A binder at this site has to cover nonpolar side chains that lie among charged ones, while finding partners for the exposed backbone of nearby loops. The target is a helicase associated domain-containing protein from Streptomycetaceae, possibly just one domain of it, and the binder is an antibody Fv.

Target sequence: MQPLQAPSPTPAAGRAAKGPSKASQAFQRGLAALTQYIAREGHHRVPRSHTEQITVEGEVTPVRLGVFMSNTKQRRDKLGDPQRAALRELGIEWA

Starting design: VH: EVQLVQSGGDLVQPGGSLRLSCAVSGFTFSTGWMTWVRQAPGRGLEWVSLIAGSGIIFYADSVKGRFTISRDNSKNTLYLQMNSLRVEDTAVYYCARLILNMIIGNYFDYWGQGTLVTVSS VL: DIQMTQSPSALSASVGDRVTITCQASQDIETYLNWYQQKPGKAPKLLIYDATTLQTGVPSRFSGGGSGTDFTFTISSLQPEDIATYYCHQSFNLRSTFGQGTKVELK

Predicted starting complex, target first:
């Protein structure tokens, strides 16, 4: 089984690489893992203990997707608008 | 006002090809989940394919390998490329928007008007 | 795929009658079941989602029930404008499947 390729960060032109924040990178990896999971499973019911293997720049990288889902649910009131929109696109909303 | 306006239906011979279009307005198309559902004359509804804004794609087994769903976000248009058409592909084809929600489930809230595809010798 | 079996395939009823349609899933789909109405020559219209929740603008004479594998759709008092074919739809998985439909006609 081949994991879905995560998008690479885009560095600022003409400067030493100043990548996205650590929190932003973690969210993007969680989102990529979730996208891959949905594409394989045809639903978004992620077991709490589930780890999803994704490919980041050619490297297979484990993502604790069940933990990502739980943590994101817990933090849902603190998510920014772009994060909310990305999750909503995948059908992720909590009451 | 959400509108899904379909075009591209025709009479084709078996083995032929046809591309269906569904022009969308009234919501943010680039992030929407879009679907094709067909209905053979006098028969029930059959899901055909879906595509997410993220690029997730699914096909019904009956069309996999012959049909290709795609979208052009710059034109707010959904497409279904149908190749190797068979008599059993004869149907009214509907495009629809899929609302995806993990708590209340998924459903089709807006539908196009339908377009007839007839595959006949 | 999850198979959906509707009963009956057709029925005749009078204005004012209570109409009940059933839908059975081949596996437990929790409450992820929708009902659509389709009139001749028209696209389907969503009536009920999540087994029991009425879509906005849908009259209260329509109701849904059930969970797991067995679901019901009820029109408490049939009106002439309710003559249509009704479909259940499972949304437990993205690979949607529909019941074969129930045609409701006037006696």
């Amino acid at each position: 089984m081949q994991p879905l390729q995560a998008p690479s960060p885009t560095p600022a032109a003409g400067r030493a690489a100043k990548g996205p924040s650590k929190a932003s990178q973690a969210f993007q990896r969680g989102l990529a893992a979730l996208t891959q999971y949905i594409a394989r499973e045809g639903h978004h019911r992620v077991p709490r203990s589930h780890t999803e293997q994704i490919t980041v720049e050619g490297e297979v990288t484990p993502v604790r997707l069940g933990v990502f889902m739980s943590n994101t649910k817990q933090r849902r009131d603190k998510l920014g608008d772009p994060q909310r929109a990305a999750l909503r696109e995948l059908g992720i909303e909590w009451a | 006002e959400v509108q899904l306006v379909q075009s591209g239906g025709d009479l084709v011979q078996p083995g032929g090809s046809l591309r269906l279009s569904c022009a969308v307005s009234g919501f943010t198309f680039s992030t929407g989940w879009m679907t094709w559902v067909r209905q053979a004359p006098g028969r029930g509804l059959e899901w055909v394919s879906l595509i997410a804004g993220s690029g997730i794609i699914f096909y019904a087994d009956s069309v996999k390998g012959r049909f290709t769903i795609s979208r052009d976000n710059s034109k707010n248009t959904l497409y279904l490329q149908m190749n190797s058409l068979r008599v059993e592909d004869t149907a009214v084809y509907y495009c629809a928007r899929l609302i995806l929600n993990m708590i209340i489930g998924n459903y089709f809230d807006y539908w196009g008007q339908g377009t007839l595809v007839t595959v006949s010798s | 795929d999850i198979q959906m079996t509707q009963s009956p395939s057709a029925l005749s009823a009078s204005v004012g009658d209570r109409v009940t349609i059933t839908c059975q899933a081949s596996q437990d789909i929790e409450t992820y079941l929708n009902w659509y109405q389709q009139k001749p020559g028209k696209a389907p219209k969503l009536l009920i989602y999540d087994a029991t929740t009425l879509q906005t603008g849908v009259p209260s004479r329509f109701s849904g029930g059930g969970s797991g594998t067995d679901f019901t759709f009820t029109i408490s008092s049939l009106q002439p404008e309710d003559i249509a074919t009704y479909y259940c739809h499972q949304s437990f998985n993205l690979r949607s499947t529909f019941g074969q439909g129930t045609k409701v006609e006037l006696k």

All structures and binding changes here come from computation, not from the bench. H: and L: mark the antibody's heavy and light chains, each numbered sequentially, and unprefixed residues belong to the target.

## Candidate 1: H:Asn101

The first substitution is H:asparagine 101 to valine, in CDR-H3, where the asparagine hydrogen-bonds to Glu93. The variant's predicted interaction is far weaker than the starting design's, and the complex cannot be placed reliably. Valine's side chain cannot make that bond, which may matter in this version of the loop.

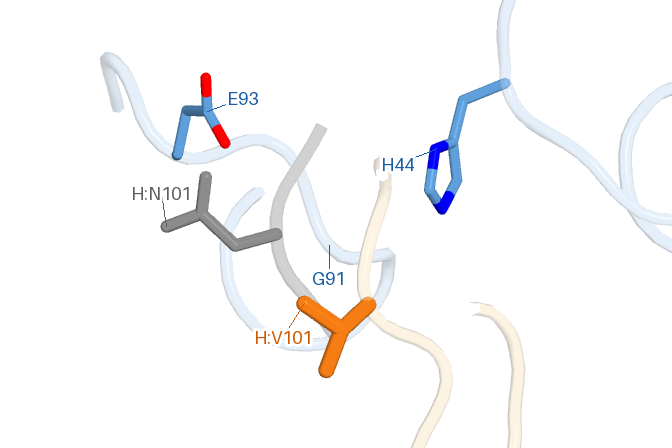
H:asparagine 101 to valine near His44, Gly91 and Glu93, with the old side chain gray, the new one orange and the target blue. Throughout, dashed lines are the polar contacts of just the one model drawn; the text follows the consensus of the predictions, so the two can differ.

## Candidate 2: along CDR-H3

Here we have H:methionine 102 to tyrosine, H:isoleucine 103 to arginine and H:asparagine 106 to aspartate. The methionine rests against His44 and Ile92, the isoleucine covers Glu93, Trp94 and Ala95, and the asparagine grazes His44. Predicted binding is superior, and this becomes the running best.

H:Tyr102 keeps the methionine's partners and backbone bond to Gly91, while H:Arg103 and H:Asp106 touch the target only lightly. These contacts do not explain the gain.

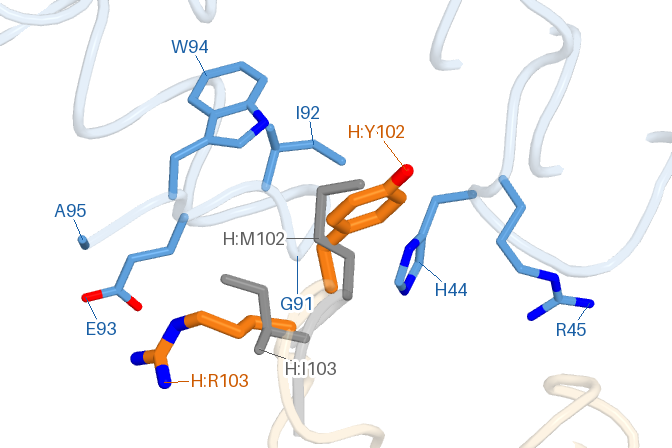
H:methionine 102 to tyrosine and H:isoleucine 103 to arginine, with His44 and Gly91 through Ala95.

## Candidate 3: both CDR3 loops

Next come H:tyrosine 102 to valine, H:aspartate 106 to glycine and L:leucine 94 to phenylalanine. The tyrosine meets His44 and Ile92, the aspartate brushes His44, and the leucine lies against Gly42, bonded backbone to backbone. Given these, the binder is expected to bind much worse, and no dependable pose emerges. Valine may be too short, or glycine may loosen the loop.

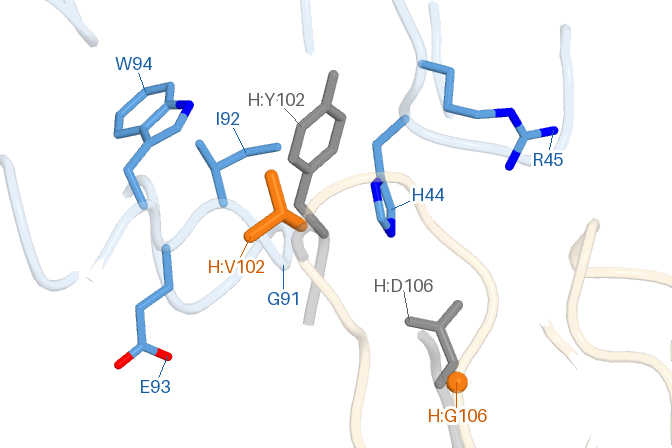
H:tyrosine 102 to valine and H:aspartate 106 to glycine, laid onto the earlier pose near His44 and Ile92.

## Candidate 4: CDR-H2 and CDR-H3

This candidate combines H:phenylalanine 58 to asparagine, H:leucine 100 to tyrosine and H:asparagine 101 to arginine. The phenylalanine covers Ala39 and Gly42, the leucine covers Gly91, and the asparagine now only skims His44, Gly91 and Glu93. Binding drops sharply, per the model, leaving the pose uncertain. Lost nonpolar cover and crowding near Gly91 are both plausible causes.

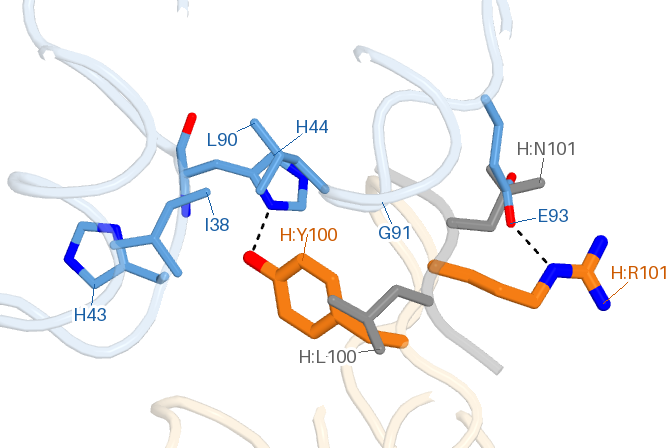
H:leucine 100 to tyrosine and H:asparagine 101 to arginine, near His44, Gly91 and Glu93.

## Candidate 5: three loops

The substitutions are H:serine 54 to isoleucine, H:arginine 103 to phenylalanine and L:asparagine 93 to lysine. The serine grazes Thr35, Glu89 and Leu90, the arginine grazes Glu93 and Trp94, and the asparagine meets Gly42. The predicted outcome is no real change in binding, so the running best stands.

H:Ile54 settles against Leu90, H:Phe103 reaches Lys73 and Trp94, and L:Lys93 touches His43 and bonds to the Glu41 backbone. The new contacts may merely offset other costs.

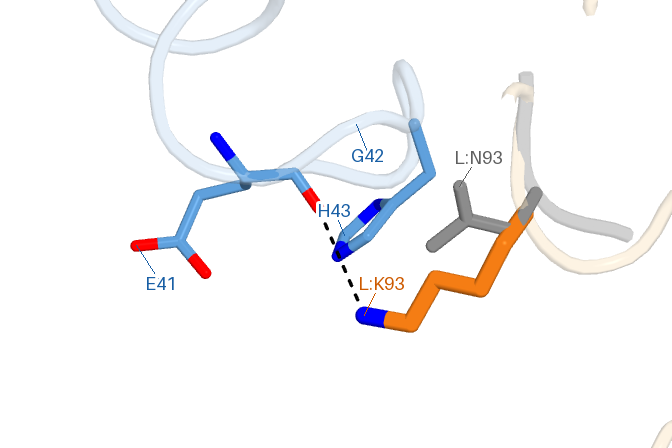
L:asparagine 93 to lysine, beside Glu41, Gly42 and His43.

## Candidate 6: H:Tyr102

H:tyrosine 102 to phenylalanine removes the hydroxyl from a ring resting on His44 and Ile92. The modelled interaction gains strength, making this the running best.

The ring now sits among Leu34, Met69, Lys73, Leu87, Ile92 and Trp94. Its backbone bond moves from Gly91 to Glu93, and H:Leu100 also pairs with the Glu93 backbone. Presumably the ring can enter this largely nonpolar pocket once it has no hydroxyl to bury.

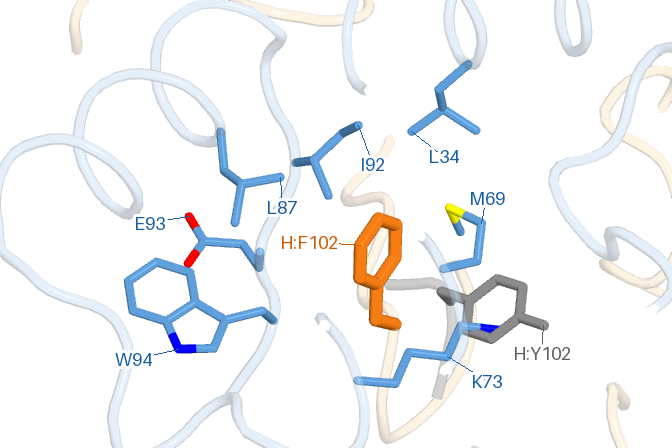
H:tyrosine 102 to phenylalanine, with the old binder laid onto the new pose among Leu34, Met69, Leu87, Ile92 and Trp94.

## Candidate 7: H:Asn101

H:asparagine 101 to valine returns, with the asparagine now lying against Glu93 and bonding to the Ala95 backbone. Set against the running best, its predicted binding is indistinguishable, and it is not kept.

Valine makes a nonpolar contact with Ala95 instead. The substitution so costly in candidate 1 is tolerated here, perhaps because H:Phe102 now anchors the loop.

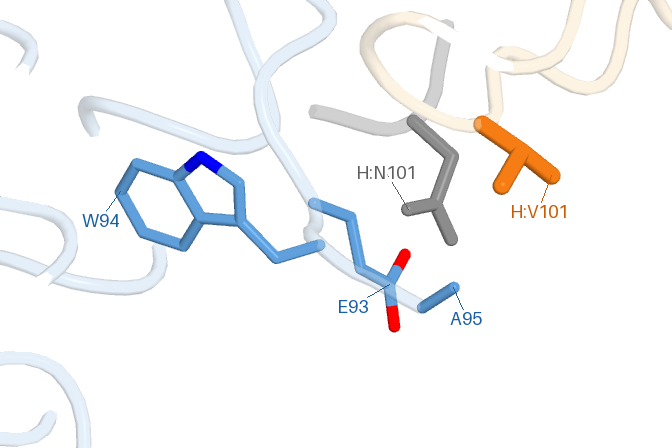
H:asparagine 101 to valine, beside Glu93, Trp94 and Ala95.

## Candidate 8: L:Leu94

L:leucine 94 to serine alters the residue that covers Gly42 and pairs with its backbone. With this substitution, binding is predicted to be far worse, and the model finds no convincing placement. Serine could still make the backbone bond, so the loss of nonpolar bulk is the likelier cause.

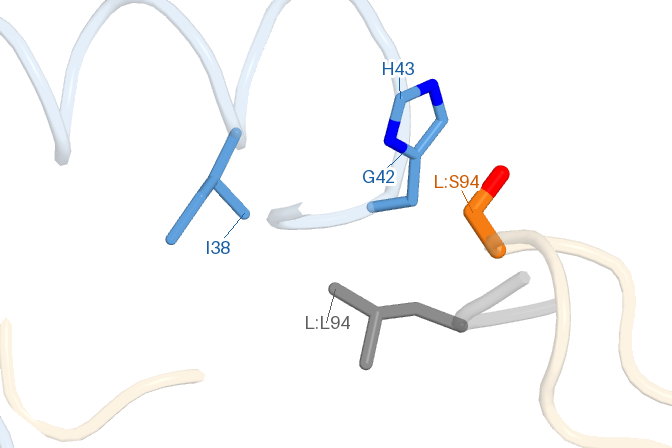
L:leucine 94 to serine, laid onto the earlier pose near Ile38, Gly42 and His43.

## Candidate 9: CDR-H1 and CDR-H3

This one carries H:threonine 31 to valine, H:phenylalanine 102 to tyrosine and H:arginine 103 to glutamine. The threonine touches Glu89, and the phenylalanine fills the pocket. The arginine contacts Ala95, bonds to its backbone and lies near the similarly charged Arg76. Modelled binding drops.

H:Val31 still meets Glu89 and H:Gln103 keeps the Ala95 bond, but H:Tyr102 retreats to His44 and Ile92. This mirrors candidate 6 and makes the hydroxyl the leading suspect.

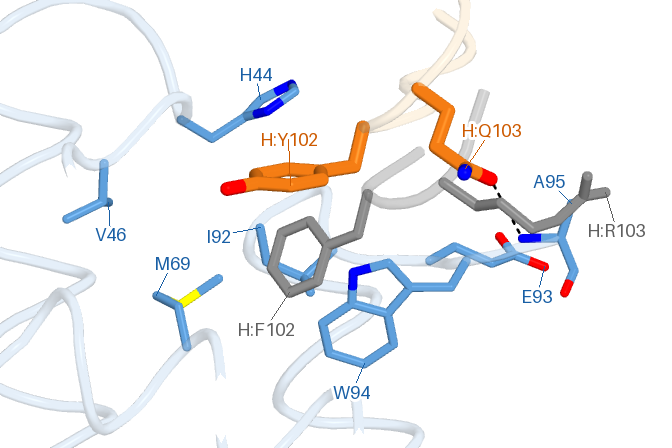
H:phenylalanine 102 to tyrosine and H:arginine 103 to glutamine, with His44, Met69, Ile92, Trp94 and Ala95.

## Candidate 10: H:Thr31

H:threonine 31 to lysine puts a positive charge where the threonine rests against Glu89. The computed outcome is a loss of binding.

The lysine only skims Glu89, forming no salt bridge, and H:Leu100 loses its backbone bond to Glu93. A long, flexible side chain may fit this helix surface less snugly than a compact one.

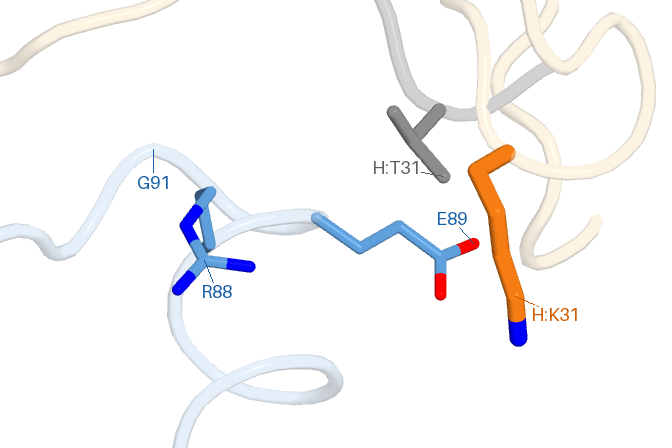
H:threonine 31 to lysine, near Arg88, Glu89 and Gly91.

## Candidate 11: CDR-H2 and CDR-L3

Now we have H:isoleucine 56 to valine, H:phenylalanine 58 to leucine and L:leucine 94 to proline. Together the old residues cover Thr35, Ile38, Ala39 and Gly42. The predicted interaction loses much of its strength, and no reliable pose remains. All three side chains shrink over one patch, and proline also lacks a backbone NH, so any of them could be responsible.

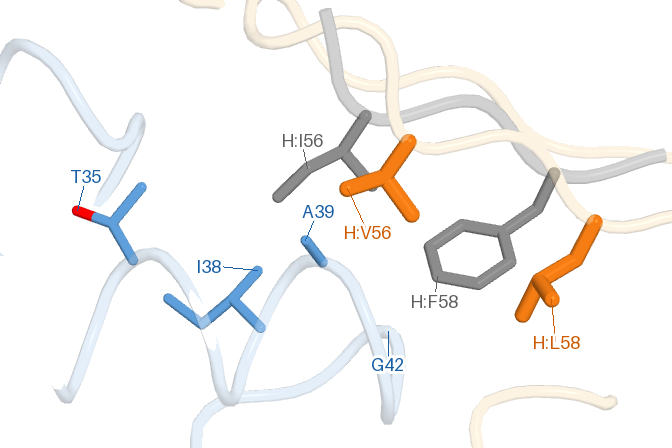
H:isoleucine 56 to valine and H:phenylalanine 58 to leucine, with Thr35, Ile38, Ala39 and Gly42.

## Candidate 12: CDR-H3 and the light chain

The substitutions are H:phenylalanine 102 to leucine, L:tyrosine 32 to proline and L:leucine 94 to phenylalanine. The old residues contact the pocket, Arg45 and Gly42, respectively. Against the running best, computed binding is superior, and all three carry forward.

H:Leu102 meets His44, Ile92 and Trp94 and keeps the Glu93 backbone bond, while L:Pro32 makes no lasting contact. L:Phe94 spreads across Ile38, Gly42, His43 and His44. That broader cover could explain the gain, though it is not tested alone and also appeared in the unsuccessful candidate 3.

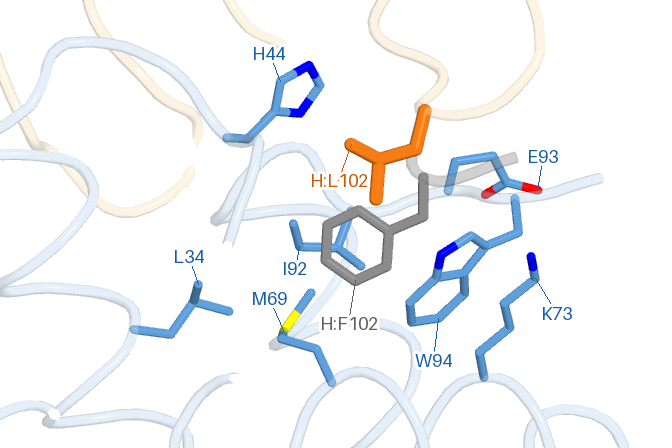
H:phenylalanine 102 to leucine, with His44, Met69, Ile92, Glu93 and Trp94.

## Candidate 13: CDR-H2 and both CDR3 loops

Next are H:glycine 53 to serine, H:leucine 102 to glutamate and L:phenylalanine 92 to glycine. The glycine pairs with the Glu89 backbone, the leucine meets His44, Ile92 and Trp94, and the phenylalanine lies along Arg45. So altered, the binder is predicted to bind far worse.

H:Ser53 still bonds to Glu89, but H:Glu102 merely brushes its neighbours, L:Gly92 keeps only a backbone bond to Arg45, and H:Thr31 loses its contacts. A charge at the nonpolar pocket and the missing ring probably both hurt.

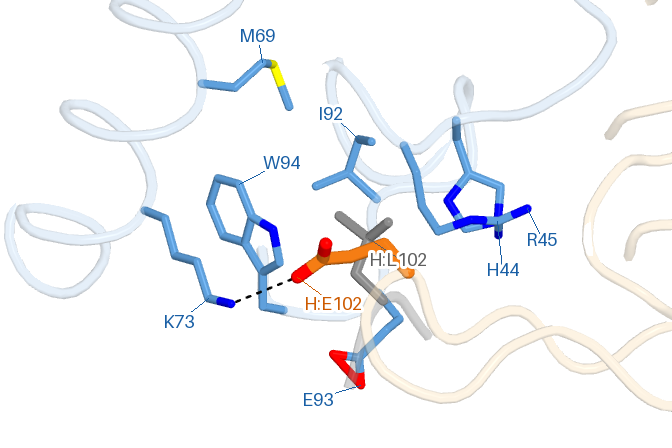
H:leucine 102 to glutamate, with His44, Arg45, Lys73, Glu93 and Trp94.

## Candidate 14: H:Ser54, H:Asp106 and L:Phe92

This candidate pairs H:serine 54 to threonine with H:aspartate 106 to asparagine and L:phenylalanine 92 to glycine. The serine sits against Glu89 and Leu90, the aspartate now hydrogen-bonds to His44, and the phenylalanine covers Arg45. Modelled binding falls steeply, with no trustworthy pose. Sharing L:Gly92 with candidate 13 hints that the ring matters, without establishing it.

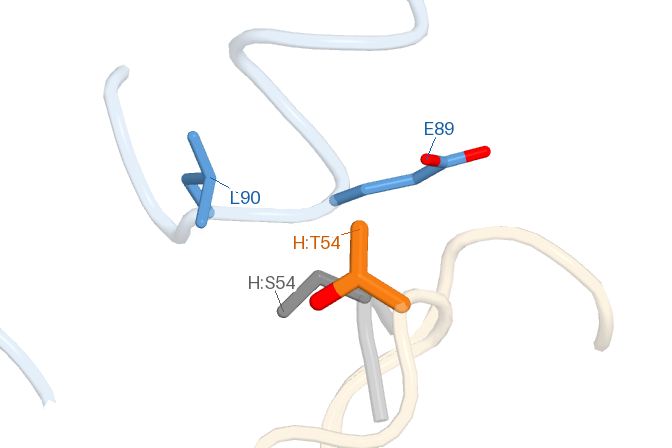
H:serine 54 to threonine, laid onto the earlier pose beside Glu89 and Leu90.

## Candidate 15: H:Ala52, H:Asp106 and L:Phe94

Here the substitutions are H:alanine 52 to serine, H:aspartate 106 to asparagine and L:phenylalanine 94 to leucine. The alanine grazes Glu89, the aspartate bonds to His44, and the phenylalanine spans Ile38 and Gly42 through His44. The predicted outcome is a large loss of binding, with the placement unresolved. Two substitutions restore starting residues, which suggests that the current loops rely on H:Asp106 or L:Phe94, although the serine could also be at fault.

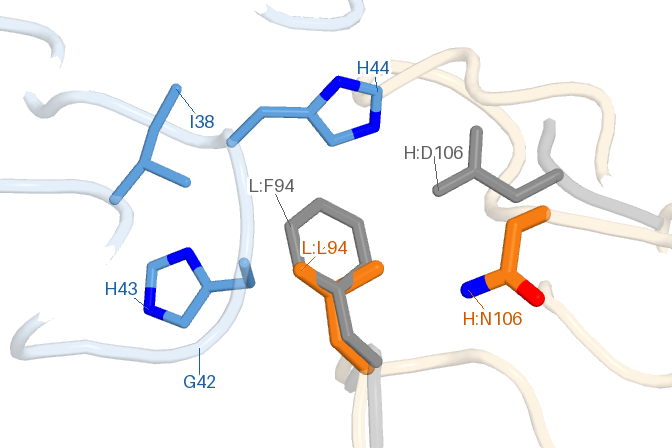
L:phenylalanine 94 to leucine and H:aspartate 106 to asparagine, laid onto the earlier pose near Ile38, Gly42, His43 and His44.

## What the predictions favor

The overall best is candidate 12, which has a confidently modelled interface and is predicted to bind far better than the start. It differs by H:Leu102, H:Arg103, H:Asp106, L:Pro32 and L:Phe94.

Final design: VH: EVQLVQSGGDLVQPGGSLRLSCAVSGFTFSTGWMTWVRQAPGRGLEWVSLIAGSGIIFYADSVKGRFTISRDNSKNTLYLQMNSLRVEDTAVYYCARLILNLRIGDYFDYWGQGTLVTVSS VL: DIQMTQSPSALSASVGDRVTITCQASQDIETPLNWYQQKPGKAPKLLIYDATTLQTGVPSRFSGGGSGTDFTFTISSLQPEDIATYYCHQSFNFRSTFGQGTKVELK

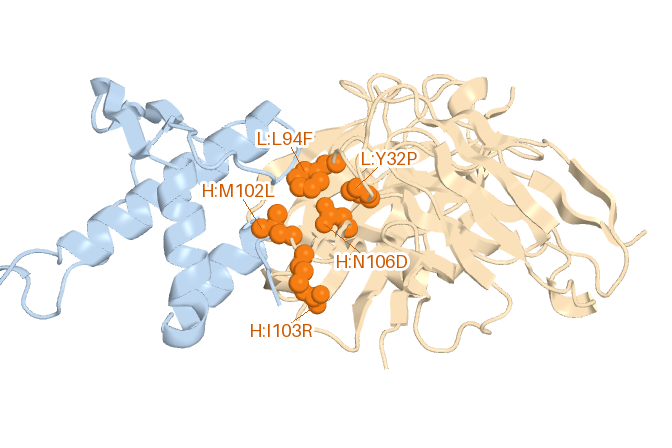
The final complex, with the target pale blue, the binder pale orange and the side chains that differ from the start as orange spheres.

The predictions favor a hydroxyl-free, nonpolar side chain at H:102, leucine or phenylalanine, against Ile92 and Trp94. They also favor broad nonpolar cover from Thr35 to His44, supplied by H:Ile56, H:Phe58 and L:Phe94. Backbone bonds tie H:Gly53 and H:Ser54 to Glu89, H:Leu102 to Glu93 and L:Phe94 to Gly42, while H:Trp33 bonds to the Glu89 backbone and covers Leu90 and Gly91.

H:Asp106 at His44 and L:Phe92 at Arg45 look worth keeping, though neither is tested alone. The clearest things to avoid are serine at L:94, lysine at H:31 and a hydroxyl on the H:102 ring, with a charge at H:102 also suspect. H:101 tolerates valine in one setting and not another, so each substitution needs judging in the loop that carries it.